Client: Midway along a helix of my target sits a glycine, with binder phenylalanines resting against it. The target is the Activator of Hsp90 ATPase homologue 1/2-like C-terminal domain-containing protein from Alphaproteobacteria.

Target sequence: MPVHHETLRLERDFLASPQQVFAAYLDTRARESWSAPSETAEVRILNEDVRTGGSEATMCGAKGDMRYRTEVRYHLVETDRLISFSETLLEGDAVLMAALITFEFFDAGSGGSKLVLTDQISSFVGPEGVEGHRTGFSQALDNLQGMLAS

Starting minibinder, our first baseline: SSSELEEEEKRRLIEEIVELLREHISDDFAEIIRRMLEKANFSVNVLRDALDMVKKILKDGGGESPSELAKRVRHFFTFMYLLPLIFRRRR

Predicted structure:
């Protein structure tokens, strides 16, 4: 079966400044609280080092039954401007996808900002992985936008 | 109210997804997905994208067994639950 590749692009406007959006996404406590896609999901970060050259590993899935693991390598982190990293998603020894993900934080004037997410994904389990990744990012960005609008 | 209309639309989208899964896969699988979607609190836009993807899986999967279709649907929803991981922290 061929690997399914796609470049996905999502954008969100914020009334908050680029600095505020960057800080809110780096605030680990708040991020875990508001970024979860559901109340039945749990994610436990085993380690993180959000800096150029750093890494991150997590366990995730349904509460009480975390069957998935992610492995992240941060390639470039520039305060208030850019976060770029690679990510793999695993179930046991099976690698389900790999992606290069880039977040860009732009000043939109008048105190606001624009976030652009570019997701260059390779799915090893069919096109469903690509669409699931897009849709999950869409939910996460909606949550972030909602949190910063209140 | 717009909040009431939004919640009504979410219920309609979930029901439509569930009915497709019941028809093409099974009652048990559809009920599992219904419970998941009702607890997940996804936005209307995400539910619309999920419905579109379920329709695509079922259309493209002509000739596949219900078990094979269920696996593909599960892969889609697995990725949706896991995407906030890039915003998460260690404890």
């Amino acid at each position: 079966m061929p690997v399914h590749h796609e470049t996905l692009r999502l954008e969100r406007d914020f009334l908050a400044s680029p600095q505020q959006v960057f800080a809110a996404y780096l605030d680990t406590r708040a991020r875990e609280s508001w970024s979860a896609p559901s109340e039945t999901a749990e994610v436990r970060i085993l380690n993180e080092d959000v800096r150029t050259g750093g890494s991150e590993a997590t366990m995730c899935g349904a509460k009480g039954d975390m069957r998935y693991r992610t492995e992240v390598r941060y390639h470039l982190v520039e305060t208030d401007r850019l976060i770029s990293f690679s990510e793999t998603l695993l179930e046991g020894d099976a690698v389900l996808m790999a992606a290069l993900i880039t977040f860009e934080f732009f000043d939109a004037g008048s105190g606001g900002s624009k976030l652009v997410l570019t997701d260059q994904i390779s799915s090893f389990v069919g096109p469903e992985g690509v669409e699931g990744h897009r849709t999950g990012f869409s939910q996460a960005l909606d949550n972030l936008q909602g949190m910063l609008a209140s | 109210s717009s909040s009431e209309l939004e919640e009504e639309e979410k219920r309609r989208l979930i029901e439509e997804i569930v009915e497709l899964l019941r028809e093409h896969i099974s009652d048990d699988f559809a009920e599992i997905i219904r419970r998941m979607l009702e607890k997940a609190n996804f936005s209307v836009n995400v539910l619309r994208d999920a419905l579109d993807m379920v329709k695509k899986i079922l259309k493209d999967g002509g000739g596949e067994s219900p078990s094979e279709l269920a696996k593909r649907v599960r892969h889609f929803f697995t990725f949706m639950y896991l995407l906030p991981l890039i915003f998460r922290r260690r404890r």

Consultant: That is the target's G132. With no side chain, it leaves room for the binder's fourth helix to lie close. Every structure and binding effect I describe is computed, and none is measured.

Client: What happens with the binder swaps V46L and L83P?

Consultant: V46, in helix 3, touches target T135, S138 and Q139; L83, in helix 4, meets H133, G136 and F137. Computed binding goes down. The binder shifts, L46 loses S138, and P83 faces Y68 instead. Proline may distort the helix, though either swap could be responsible.

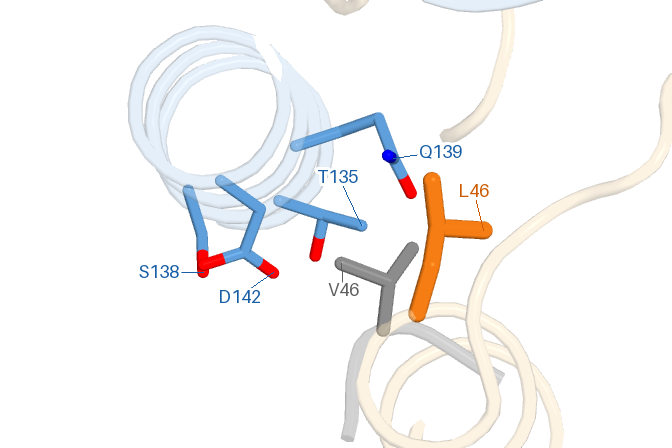
V46L beside target T135, S138, Q139 and D142, with the old side chain gray, the new one orange and target residues blue. Throughout, dashed lines are the polar contacts of just the one model drawn; the text counts only contacts that most of the models share.

Client: And F87W with R91F, in the binder's tail?

Consultant: F87 rests on target Y25 and A140, while R91 has no lasting partner. Computed binding stays about level. In a shifted pose, W87 only grazes Y25, T28 and A140, and F91 finds nothing, so the added aromatic bulk seems to go unused.

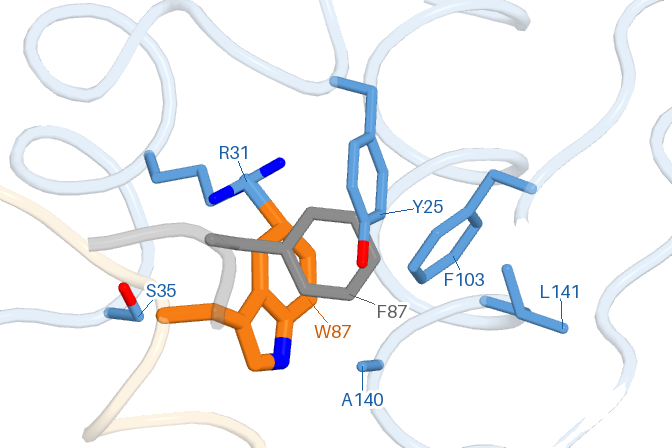
F87W among target Y25, R31, F103, A140 and L141.

Client: How about F79N and L85I in helix 4?

Consultant: F79 nestles among target L89, L96, M97, V125, G129, G132 and H133; L85 touches V43. Computed binding goes down sharply, and no reliable pose emerges. I suspect small, polar asparagine cannot fill that greasy pocket, but the swaps are not separated.

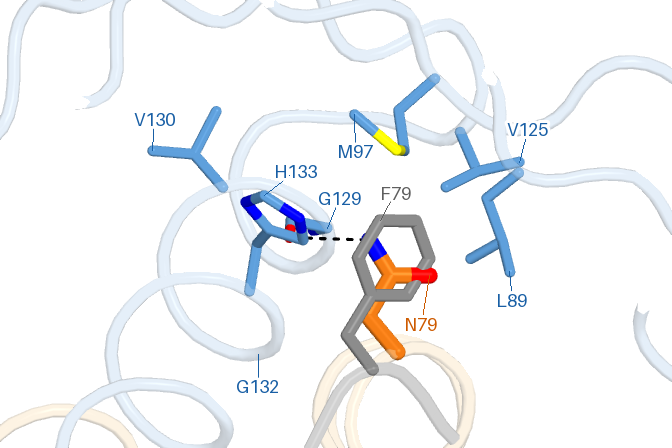
F79N with target L89, M97, V125, G132 and H133.

Client: R35K alone?

Consultant: R35, in helix 2, has no steady hold on the target. Computed binding goes down. K35 makes no lasting contact either, but the pose moves and binder Y81 leaves target A41. With the charge preserved, the cause is unclear.

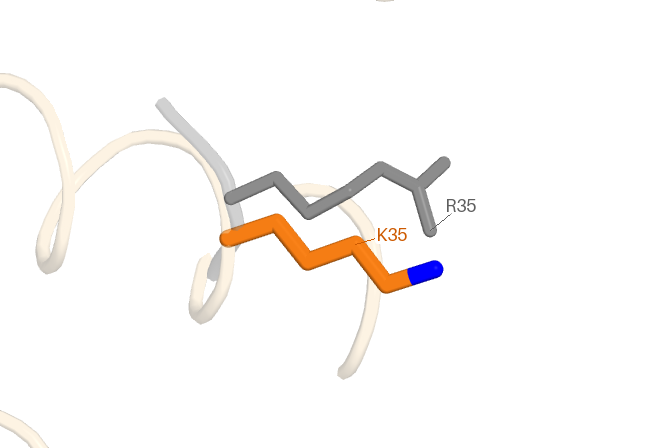
R35K, with no target residue near enough to draw.

Client: What of K39Q and I57V?

Consultant: K39, in helix 2, leans on target T40, and I57, in helix 3, on E128. This pair sends computed binding down. Q39 merely brushes E39 and T40, while V57 keeps E128. The shifted pose brings binder R89 near target R67, and repulsion between them may contribute.

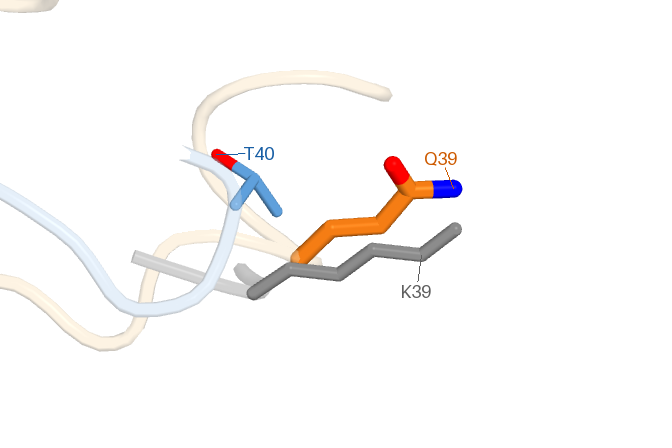
K39Q next to target T40.

Client: Now E8A with L83A?

Consultant: E8, in helix 1, has no steady target contact; L83 lies against target H133, G136 and F137. Computed binding goes up by a wide margin, making this candidate the baseline. A83 keeps those neighbors and A8 stays clear. As the pose adjusts, binder F79 reaches I121 and binder R88 hydrogen-bonds to T58. Alanine plausibly lets the helices sit closer without proline's distortion, although E8A may share the credit.

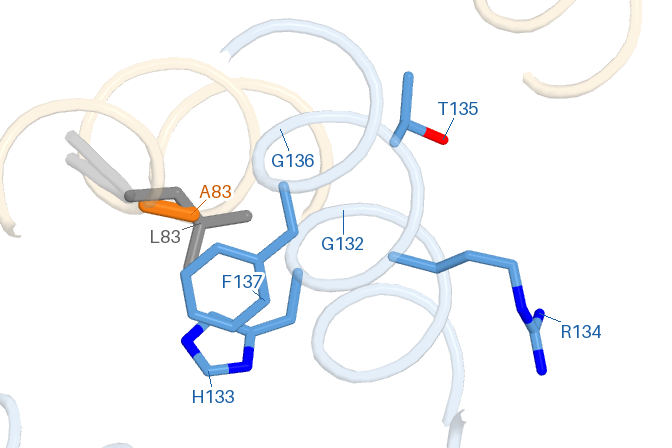
L83A against target H133, G136 and F137.

Client: From there, L82I and F87V?

Consultant: L82 touches target C60, Y68 and L89. F87 now sits among Y25, R31, F103, A140, L141 and L144, with a backbone hydrogen bond to R31. Computed binding goes down. I82 keeps its partners, but V87 has none, and binder R88 releases T58. Valine may be too short, though isoleucine's branching could also matter.

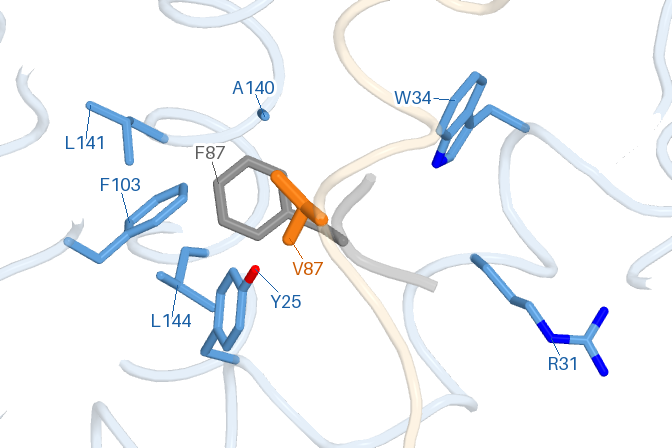
F87V with target Y25, R31, F103, A140, L141 and L144.

Client: What do F42Q and R89M do?

Consultant: Both are loop positions: F42 rests on target Q139, and R89 skims T28 and R29. Down goes computed binding, steeply. Q42 hydrogen-bonds to the P37 backbone and touches S38 and Q139; M89 has no steady partner. The binder moves and its F79 loses I121 and H133, so the new polar contacts may come at the pocket's expense.

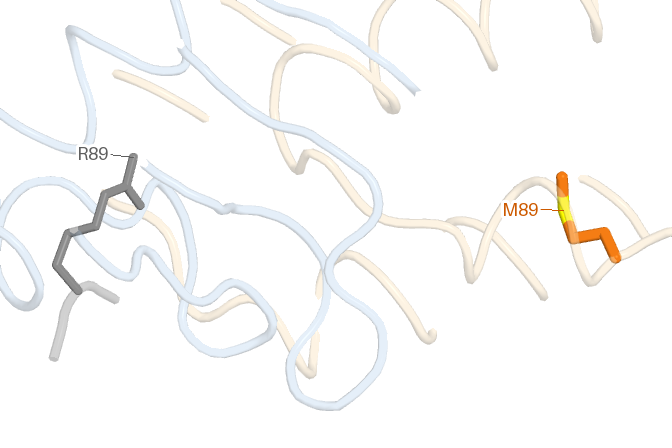
R89M, with the old binder overlaid on the new pose and no target residue close enough to show.

Client: And F76L by itself?

Consultant: F76, in helix 4, covers target E131, G132 and T135. Computed binding goes down a long way. L76 touches E128 and E131, leaving G132 and T135, and binder F79 loses I121. A flat ring probably covers the bare backbone at glycine better than branched leucine can.

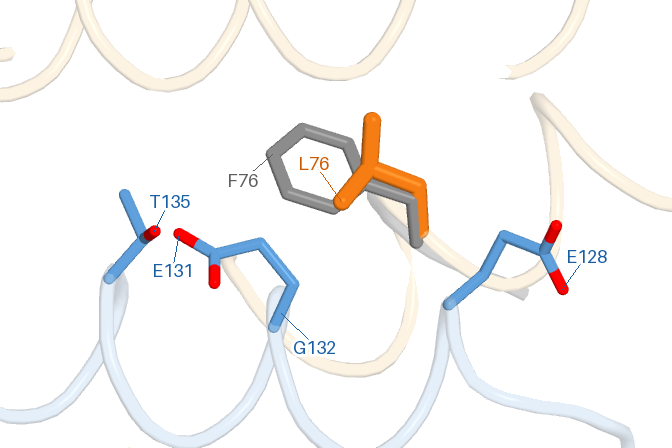
F76L over target E128, E131, G132 and T135.

Client: What about V46Q with F76S?

Consultant: V46 now touches target T135 and Q139, and F76 covers that glycine patch. Computed binding goes far down, with no trustworthy pose. Losing the ring again is a likely cause, though polar Q46 may add to it.

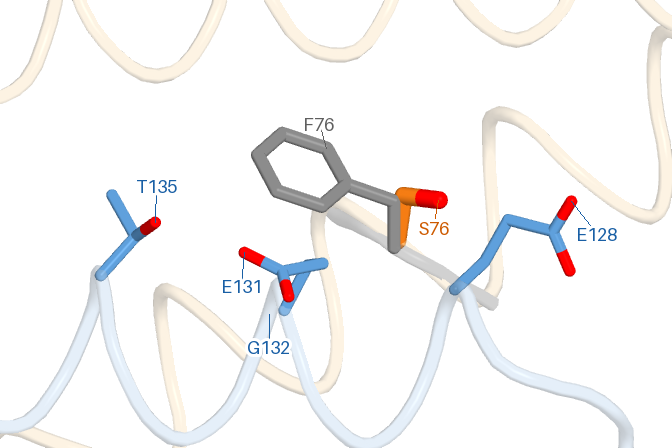
F76S near target E128, E131, G132 and T135, with the variant overlaid on the earlier pose.

Client: T78P and R91K?

Consultant: T78, within helix 4, touches target Y68; R91 has no regular partner. Computed binding goes down heavily, and the placement is too uncertain to read contacts. Proline lacks the backbone hydrogen a helix needs, so it is my main suspect over the mild tail swap.

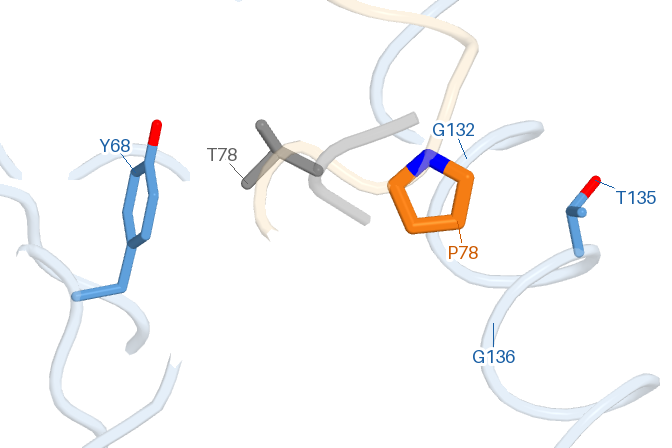
T78P with target Y68, G132, T135 and G136.

Client: Suppose F87W comes alone, on this baseline?

Consultant: F87 occupies the pocket around target Y25, F103 and L141. Computed binding is essentially unchanged. W87 leaves for V43, and binder P84 loses G136. The contacts don't explain why abandoning the pocket costs so little.

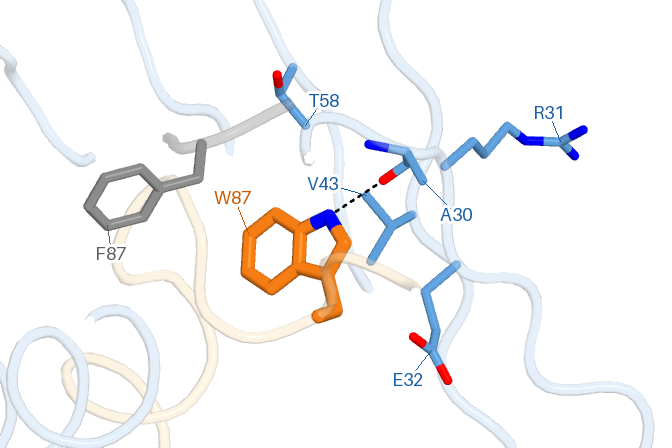
F87W near target R31, V43 and T58, with the old binder overlaid on the new pose.

Client: How do L85S and R90D fare?

Consultant: L85 touches target V43 and C60, while R90 in the tail just grazes E48. With these, computed binding goes down. Neither replacement holds a contact, and binder R88 loses T58. Either the lost hydrophobic packing or the reversed charge could account for it.

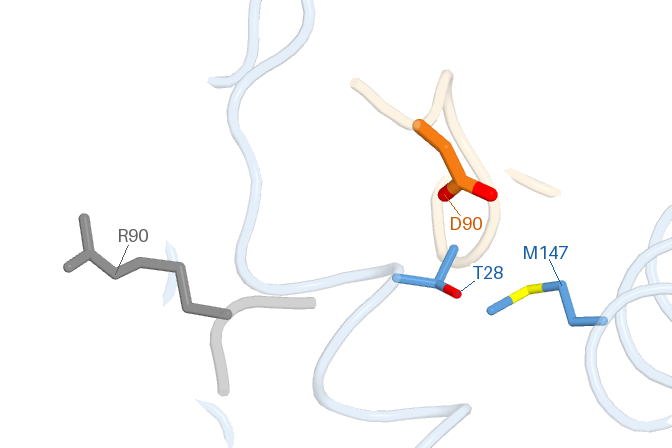
R90D with target T28 and M147, the old binder overlaid on the new pose.

Client: And P84S?

Consultant: P84, in helix 4, meets target W34, G136 and Q139. Computed binding goes up, and this candidate becomes the baseline. S84 keeps G136 and Q139. Binder M80 gains G136, I86 gains Y25 and F87 gains L115, although binder H75 and M80 lose hydrogen bonds to the target backbone. Removing proline may let the helix end settle deeper.

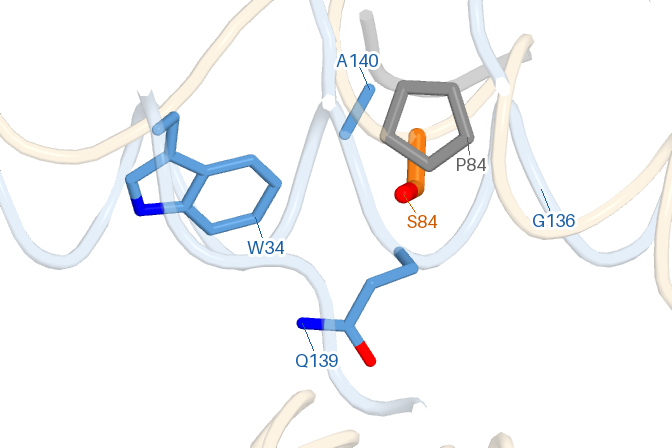
P84S beside target W34, G136, Q139 and A140.

Client: What about R35Y and R91Y?

Consultant: Neither arginine has a steady target partner. Computed binding holds roughly even, so the baseline stays. Y35 touches target S38 and Y91 remains free; that peripheral contact apparently adds little.

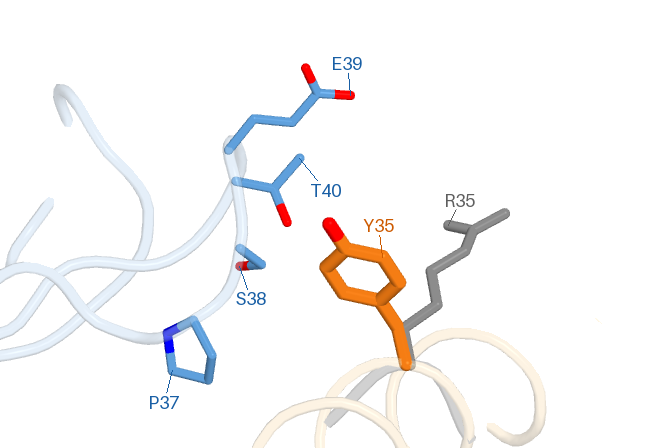
R35Y near target P37, S38, E39 and T40.

Client: And I86P?

Consultant: I86, at the end of helix 4, reaches target Y25, F85, F103 and F137. Computed binding goes down. P86 touches only A140, and binder F87 loses L115. Proline probably cannot reach into that aromatic cluster, and new contacts elsewhere seem not to compensate.

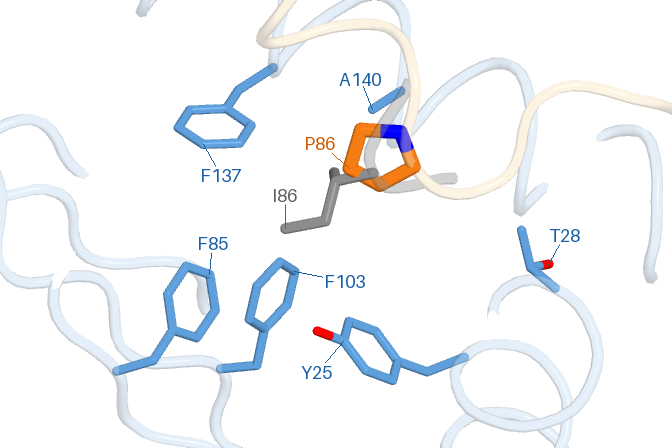
I86P with target Y25, F85, F103, F137 and A140.

Client: Which design comes out best overall?

Consultant: The one carrying E8A, L83A and P84S. Its computed binding is far above the start's, with a confidently predicted interface.

Its sequence: SSSELEEAEKRRLIEEIVELLREHISDDFAEIIRRMLEKANFSVNVLRDALDMVKKILKDGGGESPSELAKRVRHFFTFMYLASLIFRRRR

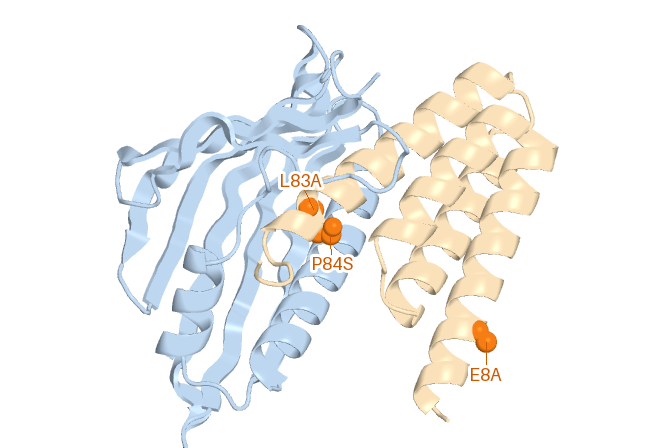
The final complex, target pale blue and binder pale orange, with side chains that differ from the start as orange spheres.

Client: So what does this target want?

Consultant: The predictions favor a helix carrying large hydrophobic side chains around a stretch of small ones. On the binder, that means an aromatic ring at 76 over target G132, phenylalanine at 79 in the pocket by target L89 and M97, and isoleucine at 86 among the target's aromatics. Near target G136, they favor serine over proline at 84 and probably alanine at 83. Binder L82 and L85 look worth keeping, and 87 accepts phenylalanine or tryptophan.

At the rim, the final model pairs binder R72, R74 and S43 with target E128, E91 and D142 respectively, though no swap tests those. The predictions argue against proline in helix 4 and against small or polar replacements for the hydrophobic anchors, and they show no gain from aromatics at the binder's tip.